Engineer: A phenylalanine on one helix of the target stands out, ringed by side chains from the nanobody's framework and all three CDR loops. The target is an Immunity protein 63 domain-containing protein from Eubacteriales.

Target sequence: MLDTRYYEGYEGEGEVKVWSEENGNEDGIVIWIGFFNTILEGCFSSEFQKNGIIECYFNQDGFYDEKWEMKYPHIVLEELKRFNEKLLDTRNEEIIKKSKEVVEQLVSFINMAVRNEKNIYVEYD

Starting nanobody: EVQLVESGGGLVRAGGSLRLSCAASLRTSGLSILFMGWFRQDPGKEREFVAAIQWSSGITSYPDSVKGRFTISKDNARNAVYLQMNNLKPEDTAVYYCAVIAISSSSGSGDTYWGQGTQVTVSS

In silico complex, binder last:
């Protein structure tokens, strides 16, 4: 089952889906691109990590027609846990609040998928 | 749309220095820069991340292969970044591409725009 709470109200705009598959069913989170951009802005760090979600985001070429496999979820978890709202350009309190919620949900989802030995994918649409 | 103009490449001896420049022209109103950076690529190989700067905070990031030798900096007024490359090695030989992630206020989308690249050749 896909959690669409963070895309509701933004239909027609860009989305990012982070998901795993189980017996042909998708479990994951659908995120408005604005929250996703905000999250990555807040997670940016002088501590660069190869094969993380920030590097994937910078390359973007792999998202348009194909899913990206999160081969190293522990790296992505480390990146997400660095989220710091003080790095954000936006002063919109609702966007900041929702972006923080999305980070928490992503960390929870990734941890659960790893515990269940599921592959995790990211797709940009 | 965003246009990028790179400069500063060339031939240098090992141990030398080069400084690359890249200016972004934001022709469409409602676009703002989120990140700017540099990538490099040898023919037939994957593109390698070299440096990035977060526009709002000024925080920079580098992979281990260049950390301590390369420095990225920005000029807000010109929408430009510079890559100071010191202690160059033959392994740094590549085409260097400037990249910018700009977001549209109308769609909220982040998109990556690439320059045409500038050749850096380091001779032994």
């Amino acid at each position: 089952m896909l959690d669409t709470r963070y895309y509701e109200g933004y239909e027609g705009e860009g989305e990012v889906k982070v998901w795993s598959e189980e017996n042909g069913n998708e479990d994951g989170i659908v995120i408005w691109i604005g929250f996703f951009n905000t999250i990555l802005e807040g997670c940016f760090s002088s501590e660069f990590q190869k094969n993380g979600i920030i590097e994937c985001y910078f390359n973007q070429d792999g998202f348009y027609d194909e899913k990206w496999e999160m081969k190293y979820p522990h790296i992505v978890l480390e990146e997400l846990k660095r989220f710091n709202e003080k790095l954000l350009d936006t002063r919109n309190e609702e966007i900041i609040k929702k972006s923080k919620e999305v980070v928490e949900q992503l960390v929870s989802f990734i941890n659960m998928a790893v515990r269940n030995e599921k592959n995790i994918y990211v797709e940009y649409d | 749309e965003v246009q990028l103009v790179e400069s500063g490449g060339g031939l240098v001896r090992a141990g030398g220095s080069l400084r690359l420049s890249c200016a972004a022209s934001l022709r469409t109103s409602g676009l703002s820069i989120l990140f700017m950076g540099w990538f490099r690529q040898d023919p037939g190989k994957e593109r390698e991340f070299v440096a990035a700067i977060q526009w709002s905070s000024g925080i920079t990031s580098y992979p281990d292969s260049v950390k301590g030798r390369f420095t990225i900096s920005k000029d807000n007024a010109r929408n430009a970044v510079y890559l100071q490359m010191n202690n160059l090695k033959p392994e740094d030989t590549a085409v260097y591409y400037c990249a910018v992630i700009a977001i549209s206020s109308s769609s909220g989308s982040g998109d990556t725009y690439w320059g045409q690249g500038t050749q850096v050749t380091v001779s032994s």

Analyst: That is the target's F58, numbering each chain sequentially, with no antibody scheme. It forms an aromatic patch with the target's F44 and Y57. Every verdict on binding here is a prediction drawn from a modelled interface, so structures and outcomes alike are computed, not measured.

Engineer: The binder's L34, in CDR1, rests against target E41. How does L34->N affect recognition?

Analyst: Predicted recognition suffers. Asparagine only grazes target N37 and E41, and binder G110 loses its backbone hydrogen bond to target Y124. The smaller, polar side chain probably covers this surface less well, so leucine stays.

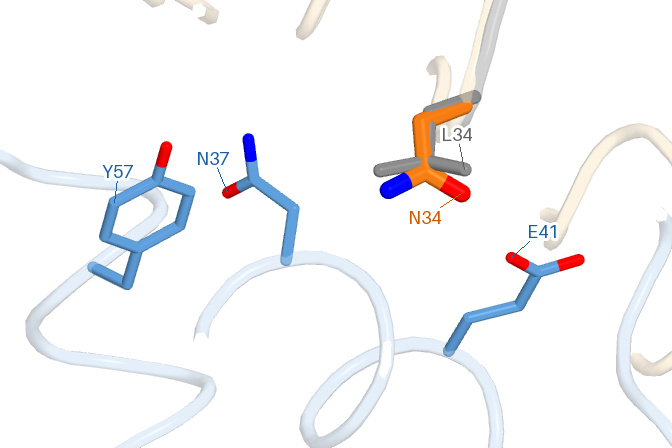
L34->N near target N37, E41 and Y57, with the old side chain gray, the new one orange and target residues blue. Each close-up shows one of several predicted models, with close polar atoms joined by dashes; the discussion ignores those that don't recur across predictions.

Engineer: In CDR3, I101 contacts target Y57 and F58, and G110 has that bond to Y124. Is binding worse or better with I101->E/G110->L?

Analyst: Far worse, by prediction, and the variant has no reliable placement. Burying a charge against aromatic rings could be costly, as could replacing a flexible glycine, but the two effects cannot be separated.

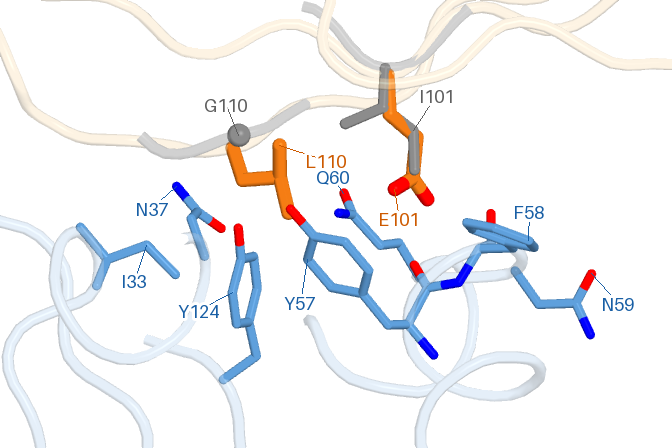
I101->E/G110->L laid onto the earlier design's pose, with target residues including Y57, F58 and Y124.

Engineer: The binder's F35, in CDR1, meets target F44, Y57 and F58. Is the F35->G variant a better binder than the starting design?

Analyst: No, it is predicted to be a far poorer one, with no dependable pose. Glycine removes the whole ring, which likely leaves a hole in the hydrophobic centre of the interface.

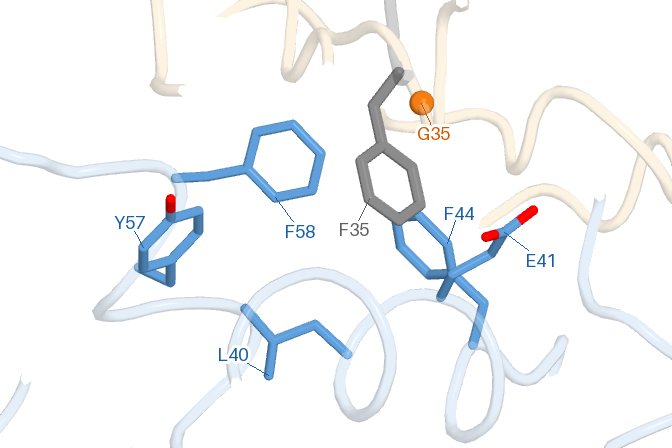
F35->G among target L40, E41, F44, Y57 and F58.

Engineer: In CDR2, Q54 touches target E41 and F44 and hydrogen-bonds to the backbone of E41 and L87. In CDR3, S107 brushes target E13, W32 and I33, and S109 brushes I33 and N37. Predict the outcome of Q54->N/S107->T/S109->L on complex formation.

Analyst: Complex formation is predicted to be favoured, and this becomes the best design so far. N54 keeps the bond to target E41 and the F44 contact, T107 skims target I33, and L109 lies against target Y124. Binder F35 gains target L40, E41 and I54 but loses Y57, while binder F49 leaves F58. Added hydrophobic contact may explain the gain, though no single substitution can take the credit.

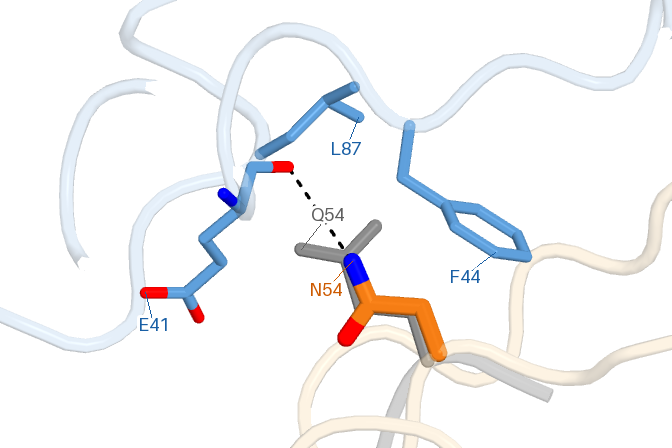
Q54->N beside target E41, F44 and L87.

Engineer: In CDR2, I53 hardly reaches target F44, while S61 touches it and bonds to the backbone of target S45. Which direction does affinity move with I53->V/S61->T?

Analyst: Upward, in the prediction, and both are carried forward. V53 remains marginal, but T61 contacts target F44 and S46 and bonds to the backbone of S45, S46 and F48. Binder I59 also reaches S46. Threonine's branch may hold its hydroxyl in place against this target loop, although a contribution from valine cannot be excluded.

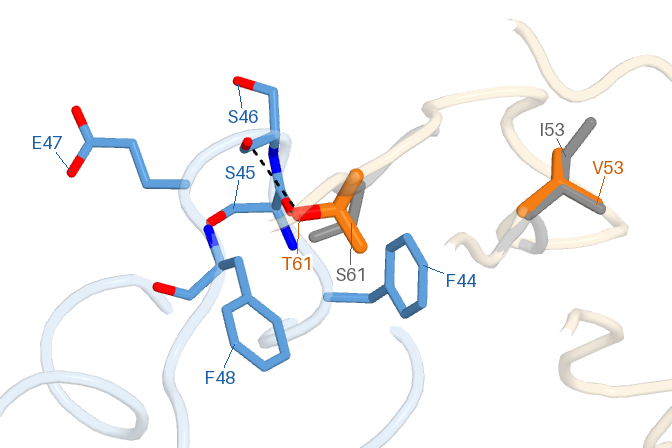
I53->V/S61->T along target F44, S45, S46, E47 and F48.

Engineer: The binder's D111, in CDR3, leans on target Y64. What does D111->Y do to recognition?

Analyst: Predicted recognition looks essentially the same, so it is not kept. Tyrosine still meets Y64, and binder S57 and L109 pick up target L87 and I33, respectively. A larger ring alone apparently adds little.

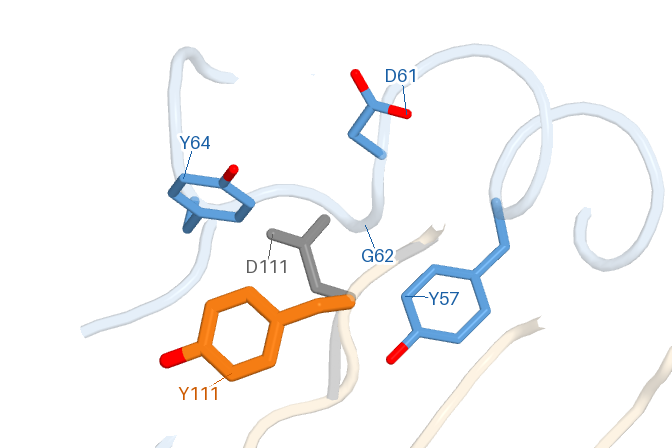
D111->Y near target Y57, D61, G62 and Y64.

Engineer: From that same aspartate against target Y64, is binding worse or better with D111->H?

Analyst: Better, as modelled, and H111 joins the best design so far. Histidine keeps the Y64 contact and adds a hydrogen bond to target D61. Binder S57 again reaches L87. Since tyrosine also brings that contact and removes the negative charge, the new hydrogen bond is the likelier explanation.

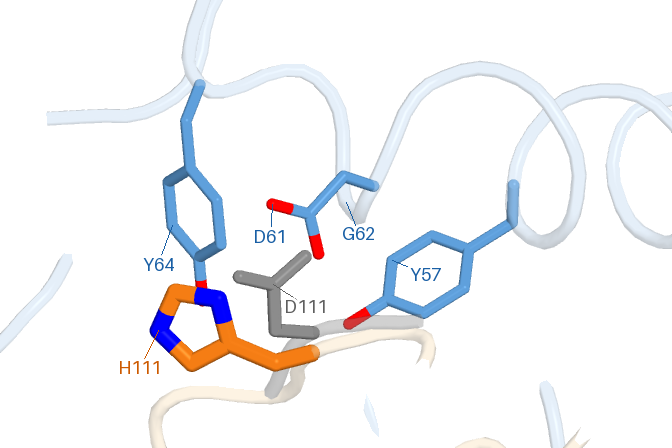
D111->H near target Y57, D61, G62 and Y64.

Engineer: In CDR3, A99 touches target F58, and I101 touches both Y57 and F58. Does A99->E/I101->Y make a better binder than the best design so far?

Analyst: No, it is expected to be much poorer, and no trustworthy pose emerges. The space around F58 may tolerate neither a charge nor extra bulk, but either substitution could be responsible.

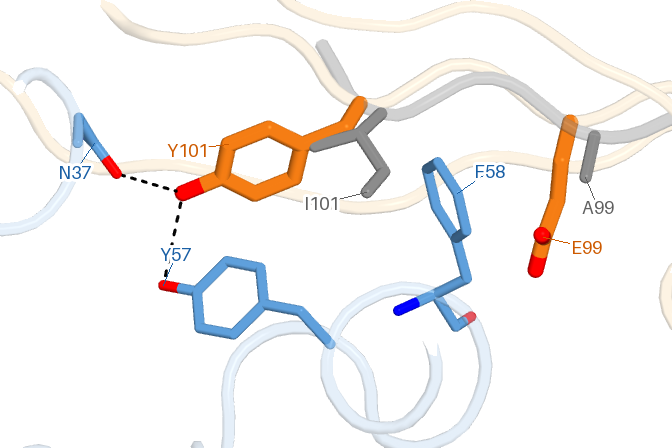
A99->E/I101->Y with target N37, Y57 and F58.

Engineer: Binder V53 makes only glancing contact with target F44. Predict the outcome of V53->P on complex formation.

Analyst: It is predicted to be strongly disfavoured. Proline has no lasting target contact, and binder F35, F49 and A52 lose target I54, E55 and F58, respectively. Binder F39 gains target F48, and binder E46 forms a salt bridge with target K50, without compensating. Proline lacks a backbone NH and restricts the chain, so it probably distorts the strand supporting CDR2.

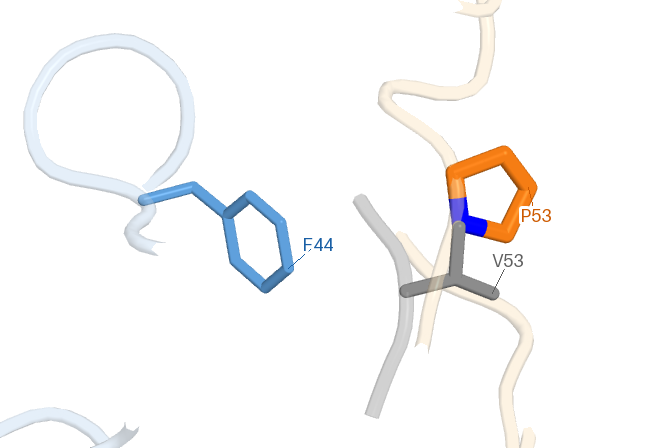
V53->P beside target F44.

Engineer: In CDR3, T112 rests on target F58 and hydrogen-bonds to the backbone of Y57 and F58, while its own backbone bonds to target D61. Which way does affinity move with T112->V?

Analyst: Nowhere; predicted affinity stays put, and threonine remains. Valine gives up the hydroxyl's bonds but keeps the backbone one and contacts target Y57, F58 and D61. Binder W114 gains F58 as binder A52 loses it, and binder F49 leaves target E55. Similar shape and added packing seem to offset the lost bonds.

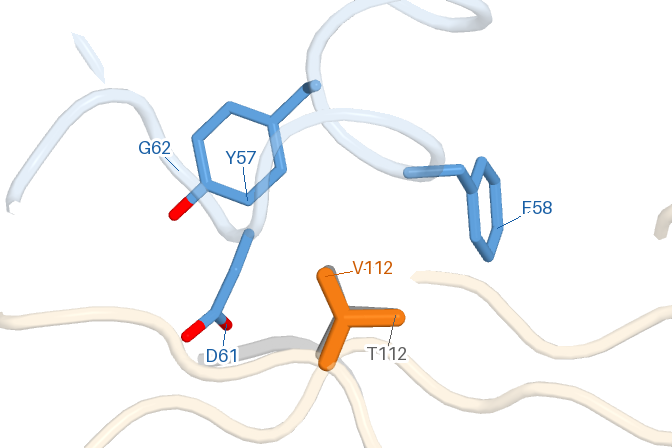
T112->V with target Y57, F58, D61 and G62.

Engineer: Binder L34 now contacts target L40 and E41, I101 covers target Y57 and F58, and G110's backbone bonds to target Y57 and Y64. How does L34->K/I101->G/G110->L affect recognition?

Analyst: Recognition is predicted to suffer. K34 forms a salt bridge with target D89, G101 loses steady contact, and L110 touches Y57 but bonds only to Y64. Binder I103 gains target N37, while F35 loses target L40, E41 and I54. The salt bridge plausibly cannot repay the lost central packing, though the blame cannot be divided.

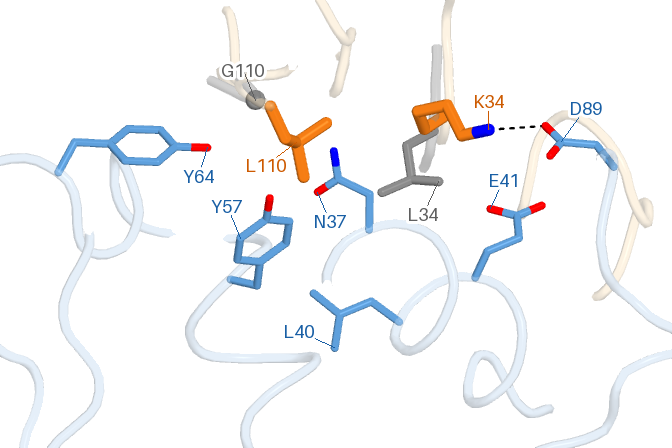
L34->K and G110->L with target residues including E41, Y57, Y64 and D89.

Engineer: Binder F35 sits among target L40, E41, F44, I54 and F58, and T112 bonds to target Y57, F58 and D61. Is binding worse or better with F35->Y/T112->V?

Analyst: Far worse in the prediction, with no settled binding mode. Because T112->V alone is neutral, suspicion falls on tyrosine, whose hydroxyl may find neither room nor a partner in this largely nonpolar pocket.

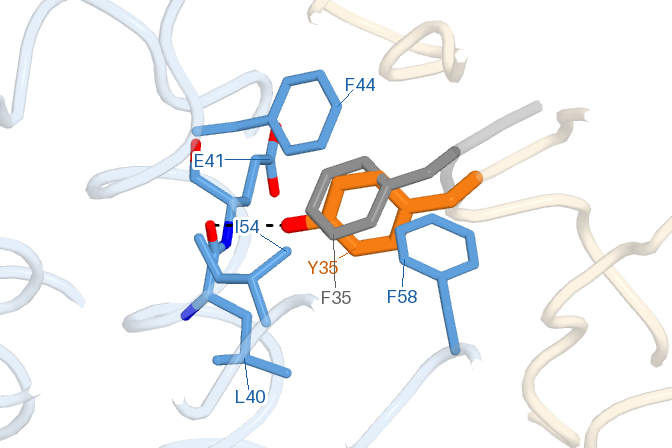
F35->Y among target L40, E41, F44, I54 and F58.

Engineer: With binder F35 in that pocket, and I101 and T112 against target Y57 and F58, is F35->I/I101->M/T112->Y better than the best design so far?

Analyst: No, it is modelled as a far poorer binder, and the pose moves. I35 retains only target F44, M101 turns to target N37 and L40, and Y112 touches F58 without the hydrogen bonds. CDR2 also loses contacts with target F58 and L87. Together, the altered shapes probably spoil the central fit.

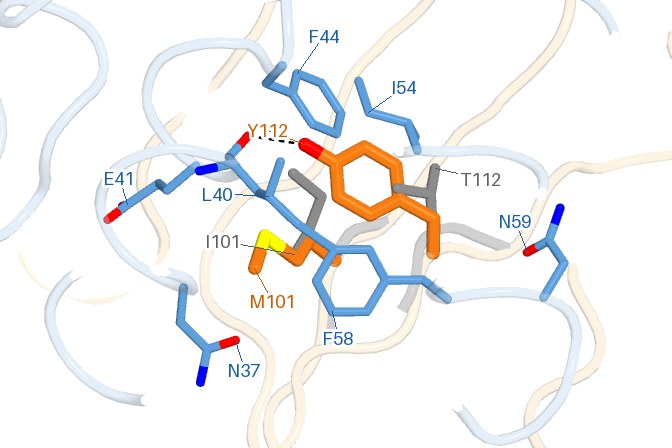
I101->M and T112->Y, with the old binder laid onto the new pose, near target residues including N37, L40 and F58.

Engineer: The binder's L109 lies against target Y64 and Y124. What is the prediction for complex formation with L109->K?

Analyst: It is predicted to be unaffected, so leucine stays. Lysine meets both tyrosines, presumably using its hydrocarbon stem much as leucine does while its charge stays in water.

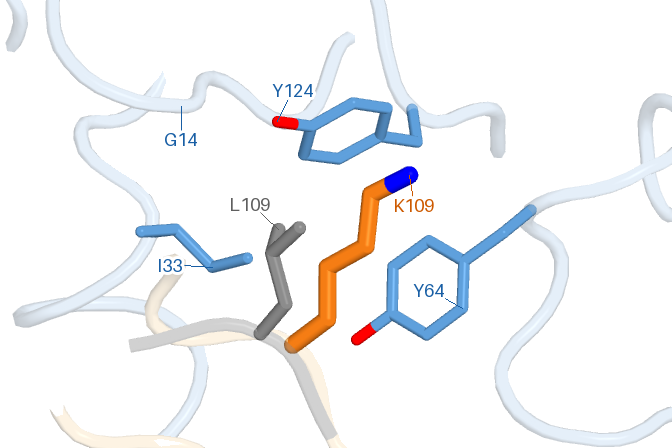
L109->K near target G14, I33, Y64 and Y124.

Engineer: Back to binder F35 in its pocket and T112 bonded to the target backbone at Y57 and F58. Where does affinity go with F35->M/T112->F?

Analyst: Sharply downward, as computed. M35 keeps target L40, F44 and I54 but loses E41 and F58. F112 contacts target Y57, D61, G62 and Y64 without hydrogen bonds. Despite new contacts from binder F39 and W114, binder A52, G110 and H111 lose links to target F58, Y57 and Y64, respectively. Either substitution could be disturbing the fit around F58.

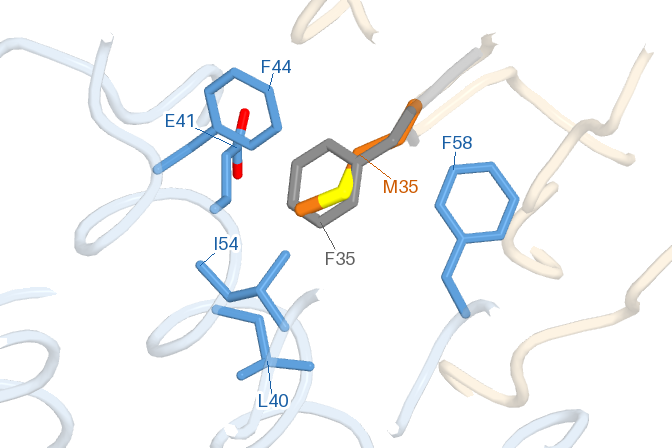
F35->M among target L40, E41, F44, I54 and F58.

Engineer: Take pocket-filling F35 again, along with binder G110 and its backbone bonds to target Y57 and Y64. What is the effect of F35->I/G110->M on recognition?

Analyst: Predicted recognition suffers greatly. M110 keeps both bonds and contacts target N37, L40 and Y57, but I35 reaches only F44 and F58. Binder N54 and T112 lose their bonds to the backbone of target E41 and F58, respectively. An underfilled pocket is a plausible cause, though this variant does not isolate it.

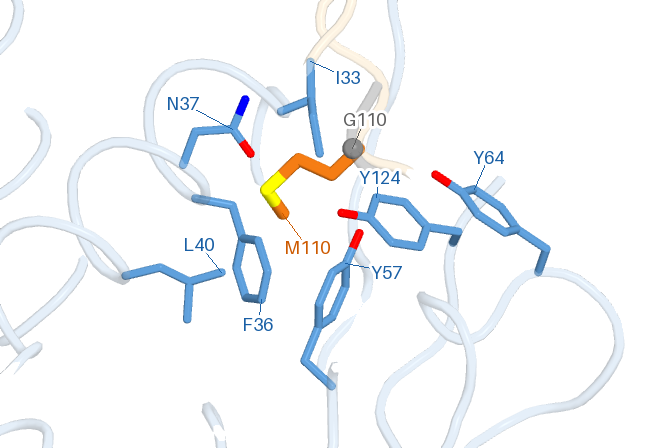
G110->M with target residues including N37, L40, Y57 and Y64.

Engineer: In CDR3, G108's backbone hydrogen-bonds to target N37. Is binding worse or better with G108->P?

Analyst: Worse, by prediction. Proline contacts target W32 and I33, but the N37 bond disappears. Its rigid ring and missing NH likely prevent the backbone arrangement that glycine allows.

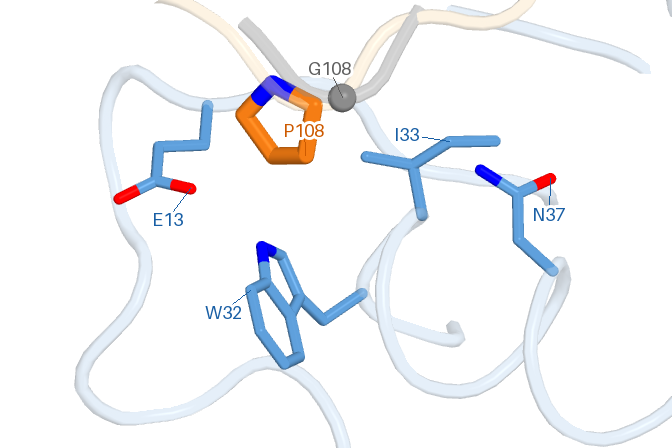
G108->P near target E13, W32, I33 and N37.

Engineer: Binder T112 still rests on target F58 and bonds to Y57, F58 and D61. Does T112->F alone beat the best design so far?

Analyst: No, it is predicted to bind far more poorly. Phenylalanine touches F58 and D61 but makes none of those bonds. Binder I103 and W114 gain contacts, yet F35 loses target E41 and I54, and F49 loses target E55. Since valine is tolerated without a hydroxyl, bulk is the likely problem. This also means the F35->M/T112->F result says little about methionine itself.

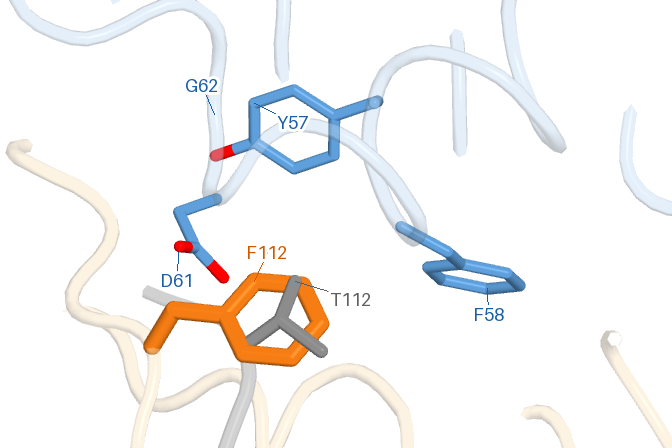
T112->F with target Y57, F58, D61 and G62.

Engineer: Which design is best overall?

Analyst: The one carrying I53->V/Q54->N/S61->T/S107->T/S109->L/D111->H. It is predicted to bind far better than the start, with a confidently modelled interface.

Final sequence: EVQLVESGGGLVRAGGSLRLSCAASLRTSGLSILFMGWFRQDPGKEREFVAAVNWSSGITTYPDSVKGRFTISKDNARNAVYLQMNNLKPEDTAVYYCAVIAISSSTGLGHTYWGQGTQVTVSS

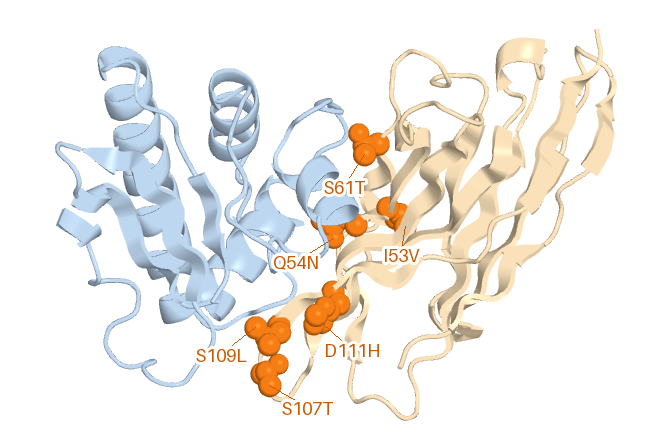
The whole final complex, with the target pale blue, the binder pale orange and side chains that differ from the start as orange spheres.

Engineer: What does this target want from a binder?

Analyst: The predictions favour a closely fitted nonpolar centre over target F44 and F58. On the binder, that means phenylalanine at 35, small alanines at 52 and 99, and aliphatic L34 and I101, flanked by framework F39 and F49.

Around that centre, they favour compact hydrogen-bonding side chains: binder N54 and T61 facing the target backbone, and H111 reaching target D61 while resting on Y64. Binder position 112 suits a small branched residue, threonine or valine, and 109 accepts leucine or lysine against the target's tyrosines.

They disfavour proline at binder 53 or 108, asparagine at 34, an aromatic ring at 112, and removal of the ring at 35. Other replacements at 35, and charge or bulk at 99 and 101, also look risky, although that evidence comes only from combined substitutions.